Substitutions in a minibinder against a Campylobacterota plasmid stabilization system protein

Target sequence: MVYNIQYDPKALKQLKKLDKSIALLILDGIEEFASNPVLTKIKKLKTPFDGAYRLRICDYRVVFYQEDNLMLISKIAHRKDVYI

Starting minibinder: MKKFEKFLEKAPFIDPDDLKSLMKAVKEKVDKNKFSKKELAKFVRDILLAFVDMEAADEEEDNGEPFDSDELKNMSDEEYIEAYEYLKKKYLQ

Predicted complex (target, then binder):
């Protein structure tokens, strides 16, 4: 695994609110990226998410920060809700 | 035409249904909180910037066309409040 994954408590709460099949799809997508990072799969975000990246999984967006070998998941939400 | 309305003309990739959904959520937060004018402008600014940046990132990934959203950063507090009222009236009334 190229990155170690950590979840911010807010992101864990968001994940737990999702249907189990959706949550598993998102978790699998995050793990796949962490083990084989393909840079075209992510975009660097601007204000107010300065320094974060976005990973797109179906209609969901995963906002994360990267430092060394750490991938810190800060937000998981449907694309329509990720800004709130 | 107001500055925000003119900006939206430059971003045809933004789906009106997504703006409607966004405005439903924004209005709920504003109704539940007693924002000053300055707080409301900042909240709307942060939300609109995040929304446009994410939609632009999606568009760039799908079609390779970068979009410069920095024009929104140059709006005044009053212009953000006007944008909020415009979007609220257009999509929630």
């Amino acid at each position: 695994m190229v990155y170690n994954i950590q979840y911010d408590p807010k992101a864990l709460k968001q994940l737990k609110k999702l249907d189990k099949s959706i949550a598993l799809l998102i978790l699998d997508g995050i793990e796949e990226f962490a083990s084989n990072p393909v840079l075209t799969k992510i975009k660097k975000l601007k204000t107010p998410f300065d320094g974060a990246y976005r990973l797109r999984i179906c209609d969901y967006r995963v906002v994360f920060y990267q430092e060394d070998n750490l991938m810190l998941i800060s937000k998981i939400a449907h694309r329509k809700d990720v800004y709130i | 035409m107001k500055k925000f309305e003119k900006f939206l003309e430059k971003a045809p990739f933004i789906d009106p249904d997504d703006l409607k959904s966004l405005m439903k959520a924004v209005k709920e937060k504003v109704d539940k909180n007693k924002f000053s004018k300055k707080e409301l402008a900042k909240f709307v600014r942060d939300i609109l910037l995040a929304f446009v940046d994410m939609e632009a990132a999606d568009e760039e990934e799908d079609n390779g066309e970068p979009f410069d959203s920095d024009e929104l950063k140059n709006m005044s507090d009053e212009e953000y409040i006007e944008a909020y009222e415009y979007l609220k009236k257009k999509y929630l009334q």

All structures and binding outcomes here come from a model, and none has been measured.

1. Q: On binder helix 3, A50 packs against target P48, F49 and Y83, and D58 forms salt bridges with target R54, R56 and R61. If the starting design acquires A50→G/D58→E, which way does predicted binding move? A: Downward, and the model cannot place the binder confidently. Glycine removes a packing methyl and glutamate moves the charge outward, so either could be responsible.

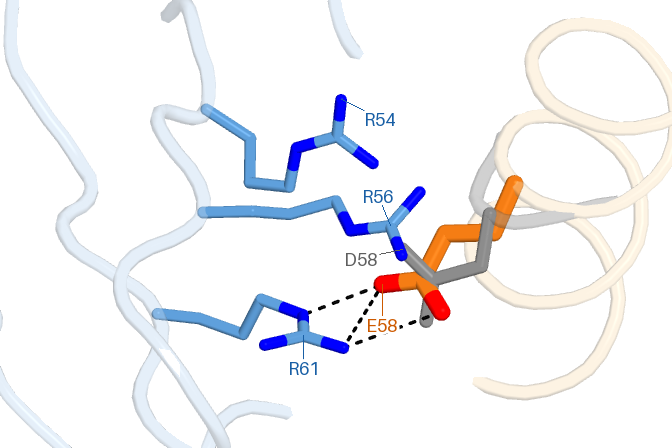
D58→E beside target R54, R56 and R61, with the old side chain gray, the new one orange and target residues blue. Dashes in these pictures mark polar contacts in a single prediction; the text follows the consensus of the predictions, so the two can differ.

2. Q: Binder L22, on helix 2, rests against target Y83. Does L22→R improve or worsen predicted binding? A: It worsens it, leaving no reliable pose. Arginine probably trades hydrophobic packing for an unwelcome positive charge near target R79 and K80.

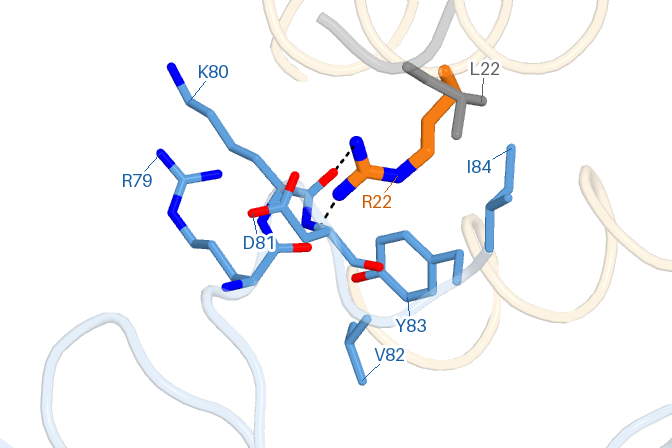
L22→R beside target residues R79 through I84.

3. Q: Binder D18, on helix 2, pairs with target R79 and K80. On helix 3, D53 hydrogen-bonds to the target K46 backbone, D58 meets the three target arginines, and D62 pairs with target R56. Is D18→E/D53→E/D58→N/D62→N expected to retain, exceed or fall short of the running best's binding? A: It falls short, with its placement uncertain. Neutralizing two aspartates that face arginines is a plausible cause.

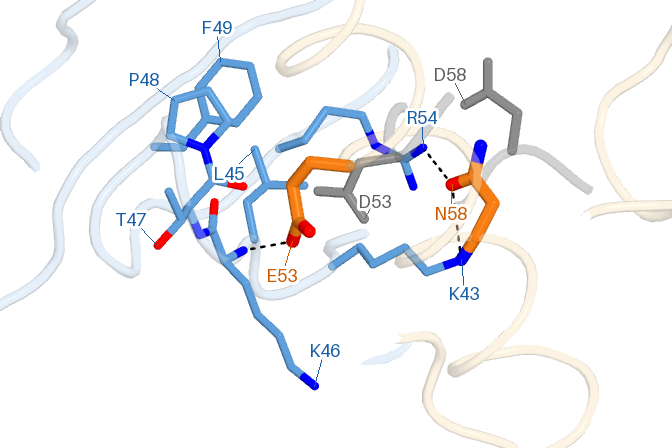
D53→E/D58→N near target K46, T47 and R54.

4. Q: On binder helix 3, F51 packs on target Y83, while D53 lies against target K46 and bonds to its backbone. With F51→M/D53→Q, where does predicted binding go? A: Sharply upward, and this variant becomes the running best. M51 still packs on target Y83, and Q53 adds a hydrogen bond to the target T47 backbone. Binder D46 gains packing on target P48, while binder D18 loses target K80 and binder M54 loses target L45. Glutamine's longer reach and ability to donate hydrogen bonds may suit this loop, though neither substitution is tested alone.

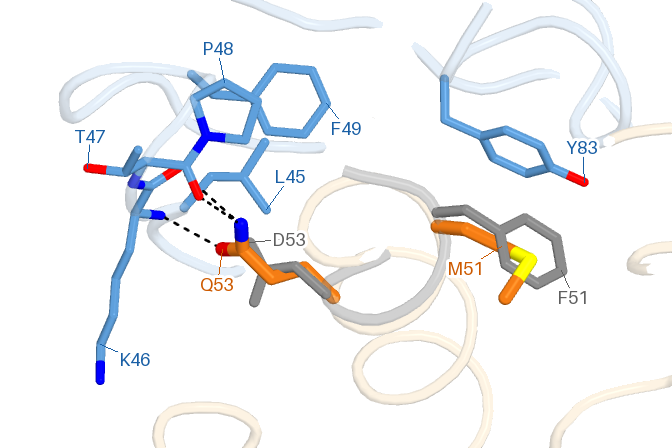
F51→M/D53→Q near target K46, T47 and Y83.

5. Q: Binder D62, on helix 3, forms a salt bridge with target R56. Can you tell whether D62→L helps or hurts predicted binding? A: It hurts. L62 makes no lasting contact with the target. Because this is a single substitution, the lost charge pair is the likely explanation.

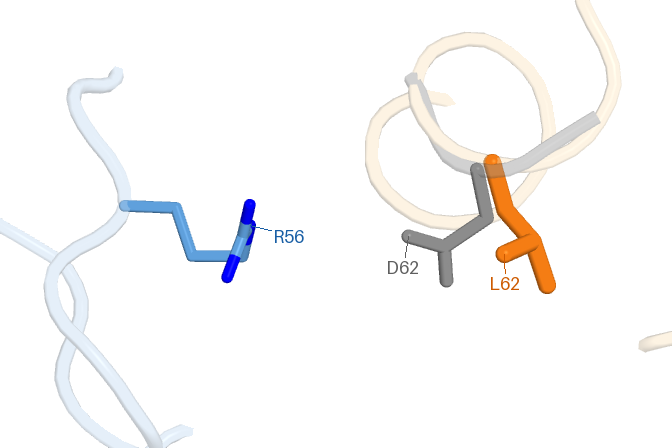
D62→L beside target R56.

6. Q: Binder loop residue D15 grazes target R79. On helix 3, R45 grazes target T47, D46 packs on target P48, and D58 now pairs with target R54 and R61. How does D15→A/R45→N/D46→K/D58→F compare with the running best? A: Its predicted binding falls far short, and no dependable complex emerges. Removing three acids probably suits this basic surface poorly, especially where phenylalanine confronts arginines.

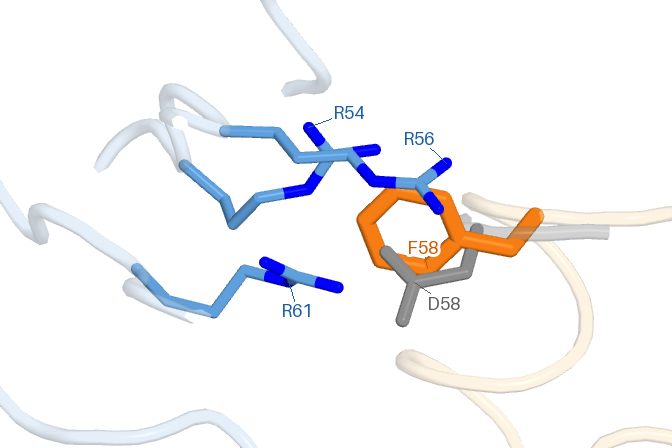
D58→F, laid onto the earlier design's pose, with target R54, R56 and R61.

7. Q: Binder D18 pairs with target R79, E60 (helix 3) with target K43, and D70 (helix 4) with target K46, while binder D46 packs on target P48. Suppose the running best acquires D18→N/D46→E/E60→I/D70→F: which way does predicted binding move? A: Steeply downward, without a trustworthy pose. Three salt-bridging acids disappear together, which likely weakens attraction to the target.

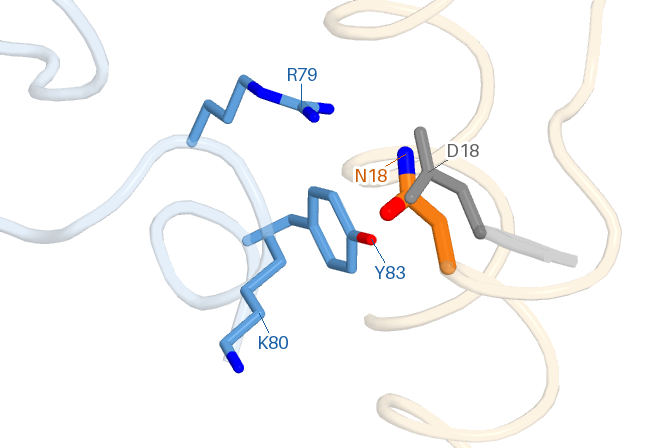
D18→N near target R79, K80 and Y83.

8. Q: Binder D46 packs on target P48, and binder E60 pairs with target K43. Does D46→E/E60→D improve or worsen predicted binding? A: It worsens it greatly. D60 keeps the salt bridge, but E46 only brushes target P48. Binder Q53 gains packing on target F49 and loses its bond to the target T47 backbone. Charge is unchanged, so side-chain length seems to matter, although these small shifts hardly explain so large a drop.

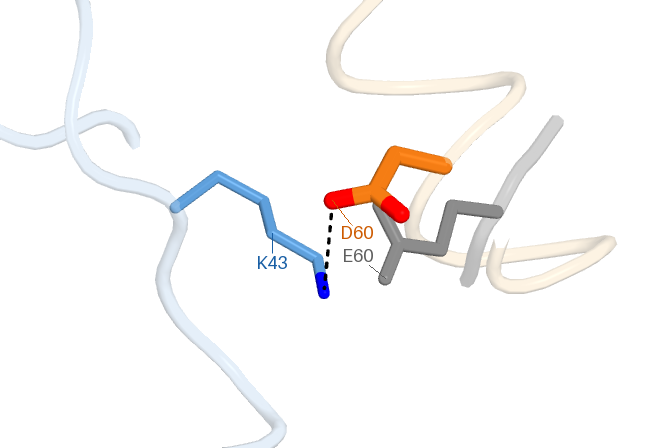
E60→D beside target K43.

9. Q: Binder D58 bridges target R54 and R61, and binder D70 pairs with target K46. Should D58→P/D70→E match, exceed or fall short of the running best's predicted binding? A: It falls well short, and the model settles on no convincing pose. Proline is the likelier culprit, since it removes the charge and tends to disrupt helices.

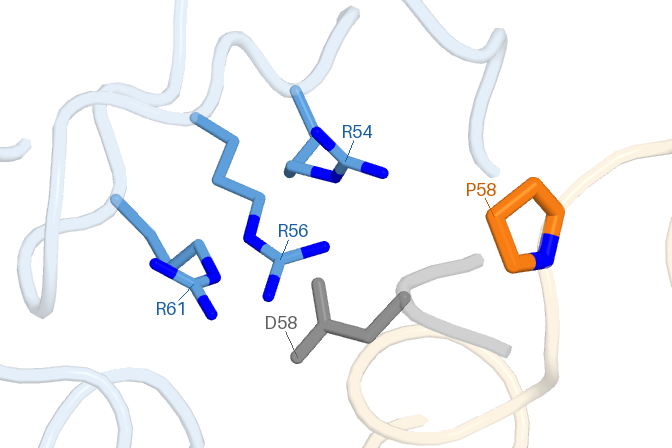
D58→P, laid onto the earlier design's pose, with target R54, R56 and R61.

10. Q: Binder A50 contacts target P48, F49 and Y83, and binder M54, also on helix 3, contacts target F49, R54, V82 and Y83. Binder D18 and E60 pair with target R79 and K43, respectively. Where would D18→R/A50→F/M54→Y/E60→D send predicted binding? A: Far downward, with no reliable placement. Possible causes include charge repulsion at binder position 18, crowding at 50 and a buried hydroxyl at 54.

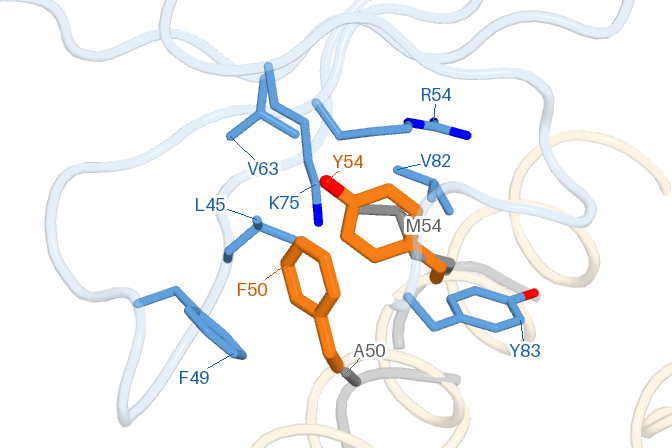
A50→F/M54→Y near target L45, F49, V63, V82 and Y83.

11. Q: Binder A25, on helix 2, packs on target I84. On helix 3, L49 skims target T47 and P48, E60 pairs with target K43, and E61 pairs with target R54. Does A25→V/L49→Y/E60→D/E61→G help or hurt predicted binding? A: It hurts considerably. V25 and Y49 keep similar contacts, but D60 and G61 merely graze target K43. Binder D62 also loses target R56, and the contacts of binder D46 with target P48 and binder Q53 with target T47 vanish. The lost salt bridges probably outweigh gains elsewhere, including one between binder D15 and target R79.

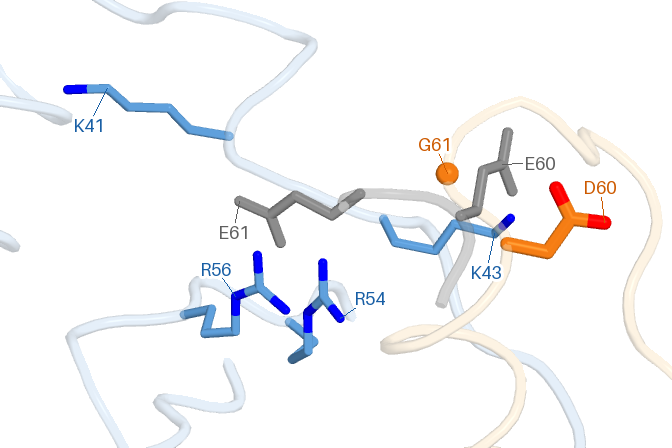
E60→D/E61→G near target K43, R54 and R56.

12. Q: Binder D15 lightly touches target R79, binder D46 and A50 both pack on target P48, and binder E61 pairs with target R54. Does D15→E/D46→E/A50→Q/E61→D retain, exceed or fall short of the running best's predicted binding? A: It falls far short, leaving the pose unresolved. Every charge is preserved, which points to fit, perhaps that of polar glutamine in alanine's hydrophobic niche.

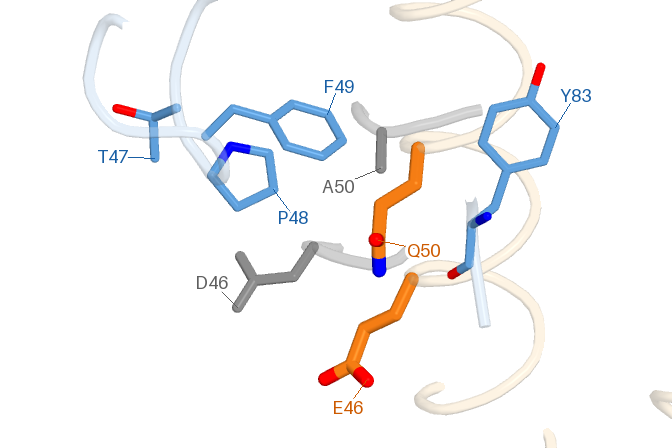
D46→E/A50→Q near target T47, P48, F49 and Y83.

13. Q: Binder L22 and A50 both pack on target Y83, binder R45 brushes target T47, and binder D58 bridges target R54 and R61. Given L22→F/R45→F/A50→L/D58→S, which way does predicted binding move? A: A long way down, with no credible pose. Leucine may overfill the space at binder position 50, and serine cannot replace the salt bridges.

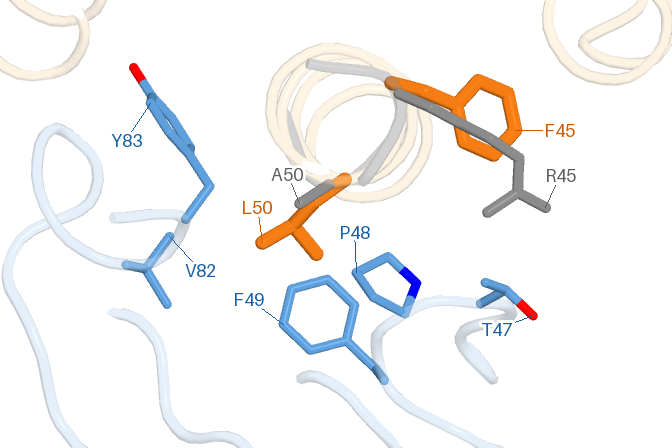
R45→F/A50→L, laid onto the earlier design's pose, near target T47, P48, F49 and Y83.

14. Q: On binder helix 3, D46 packs on target P48, M51 on target Y83, and A57 on target K43 and R54. Binder loop residue M75 has no regular target contact. Is D46→N/M51→F/A57→H/M75→F predicted to improve or worsen binding? A: To worsen it markedly. N46 and F51 keep their partners, F75 stays clear, and H57 retains only target K43. Binder K29 and M54 gain packing on target I84 and L45, respectively. These contacts do not explain the size of the loss.

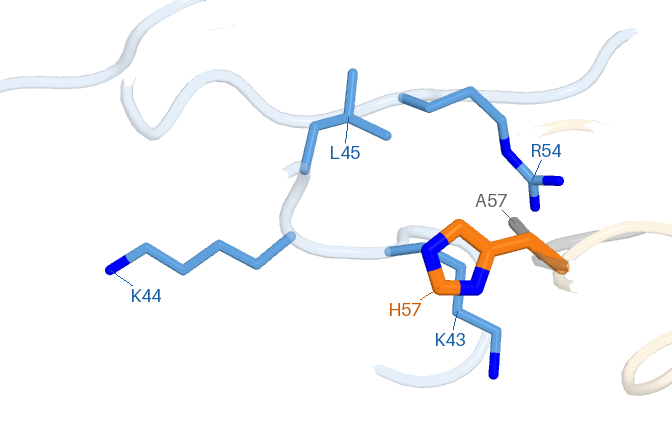
A57→H near target K43, L45 and R54.

15. Q: Binder D58 and E61 both pair with target R54, and D58 also reaches target R61. How does the expected binding of D58→E/E61→Y compare with that of the running best? A: It falls far short, and the binder's position is uncertain. One acid is lost and the other lengthened, probably disturbing the fit to the arginines.

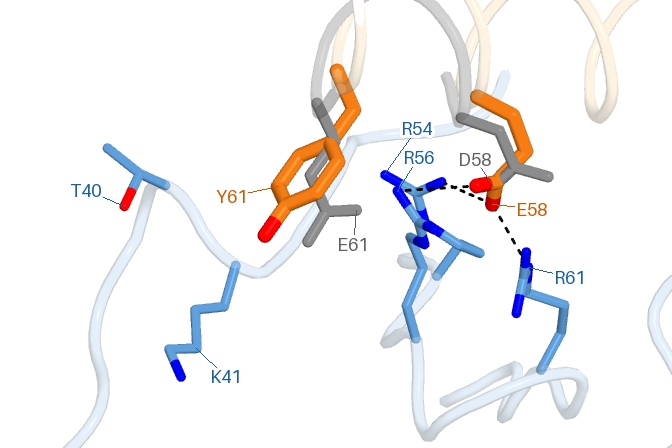
D58→E/E61→Y near target R54, R56 and R61.

16. Q: Binder A25 packs on target I84 and binder D46 on target P48. Binder I47, on helix 3, grazes target Y83, and binder E61 pairs with target R54. With A25→I/D46→M/I47→M/E61→Q, where does predicted binding go? A: Downward. I25 and M47 keep similar contacts, M46 scarcely reaches target P48, and binder D15 gains a salt bridge to target R79. Q61 packs on target R56 and hydrogen-bonds to target R54, probably a weaker link than the former salt bridge.

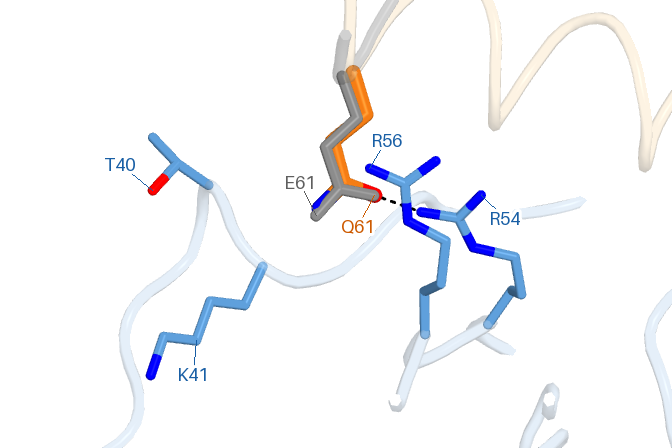
E61→Q near target R54 and R56.

17. Q: Binder I47 makes only glancing contact with target Y83. Does I47→K improve or worsen predicted binding? A: It improves it, and this variant becomes the running best. K47 hydrogen-bonds to the backbone of target Y83 and I84. Its long, amine-tipped side chain apparently reaches oxygens at the end of the target chain, to which isoleucine and methionine cannot donate such bonds.

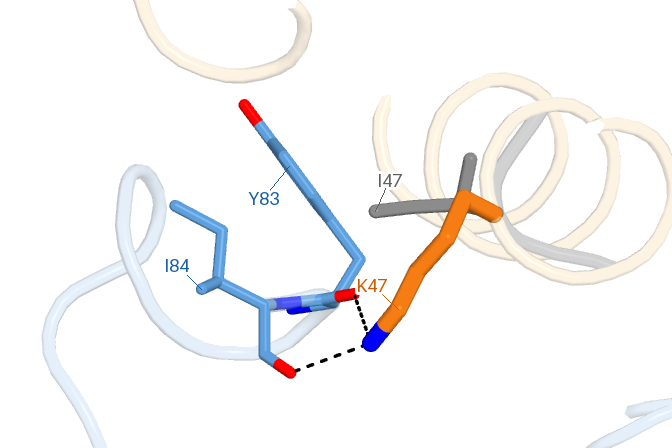
I47→K beside target Y83 and I84.

18. Q: Binder M54 packs on target F49, R54, V82 and Y83, and binder A57 on target K43 and R54. Binder D15 skims target R79, while binder Y80, on helix 5, has no stable target contact. Does D15→K/M54→F/A57→L/Y80→F retain, exceed or fall short of the running best's predicted binding? A: It exceeds it and is carried forward. F54 adds target L45 and V63 to its partners, L57 keeps both of alanine's, and K15 and F80 make no lasting contact. Binder E55 gains packing and a hydrogen bond with target Y83, and binder D58 regains target R56. Binder D18, A25 and K47 lose their links to target R79, I84 and the Y83 backbone, respectively. Fuller hydrophobic packing by F54 is a plausible cause, but it is not isolated, and the earlier tyrosine here came with different companions.

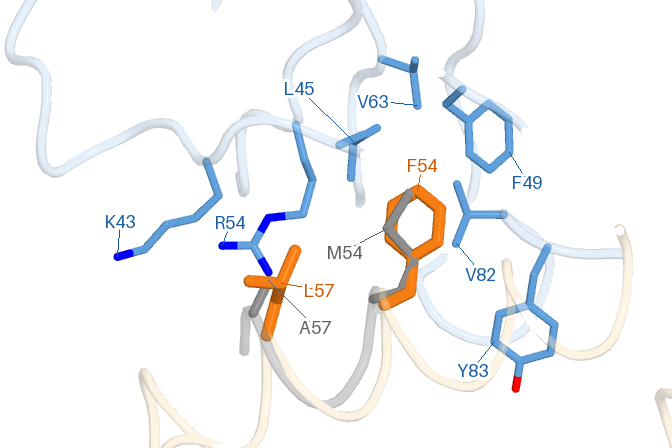
M54→F/A57→L among target K43, L45, F49, R54, V63, V82 and Y83.

The best design overall is variant 18, which carries D15→K/I47→K/F51→M/D53→Q/M54→F/A57→L/Y80→F. It has a confidently modelled interface and is predicted to bind far better than the starting design.

Final minibinder: MKKFEKFLEKAPFIKPDDLKSLMKAVKEKVDKNKFSKKELAKFVRDKLLAMVQFEALDEEEDNGEPFDSDELKNMSDEEFIEAYEYLKKKYLQ

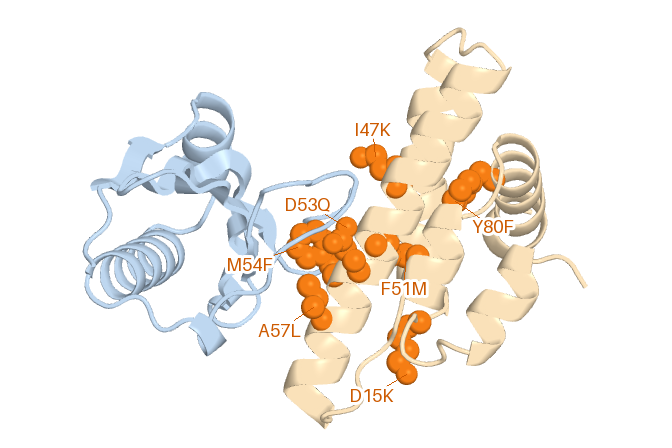
The final complex, with the target pale blue, the binder pale orange and side chains that differ from the start as orange spheres.

The predictions favor an interface carried by binder helix 3. Its hydrophobic center has alanine at 50 against target P48, F49 and Y83, methionine at 51 against target Y83, and phenylalanine at 54 reaching target L45, F49, V63 and V82. Leucine fits at binder position 57, against target K43 and R54.

Around this center, the model favors hydrogen-bond donors that reach the target backbone: binder Q53 for target K46 and T47, and binder K47 for target I84. It also favors acids opposite basic side chains, with binder D58, E61 and D62 facing the cluster of target R54, R56 and R61, and binder D70 facing target K46. Binder E55 hydrogen-bonds to target Y83.

The predictions argue against arginine at binder position 22 and leucine at 62, each tested alone. Every variant that replaces binder D46, A50, D58, E60 or E61 also fares worse, even when charge is conserved. Those substitutions always come in groups, so keeping these residues is a sensible precaution, though none is shown to be essential.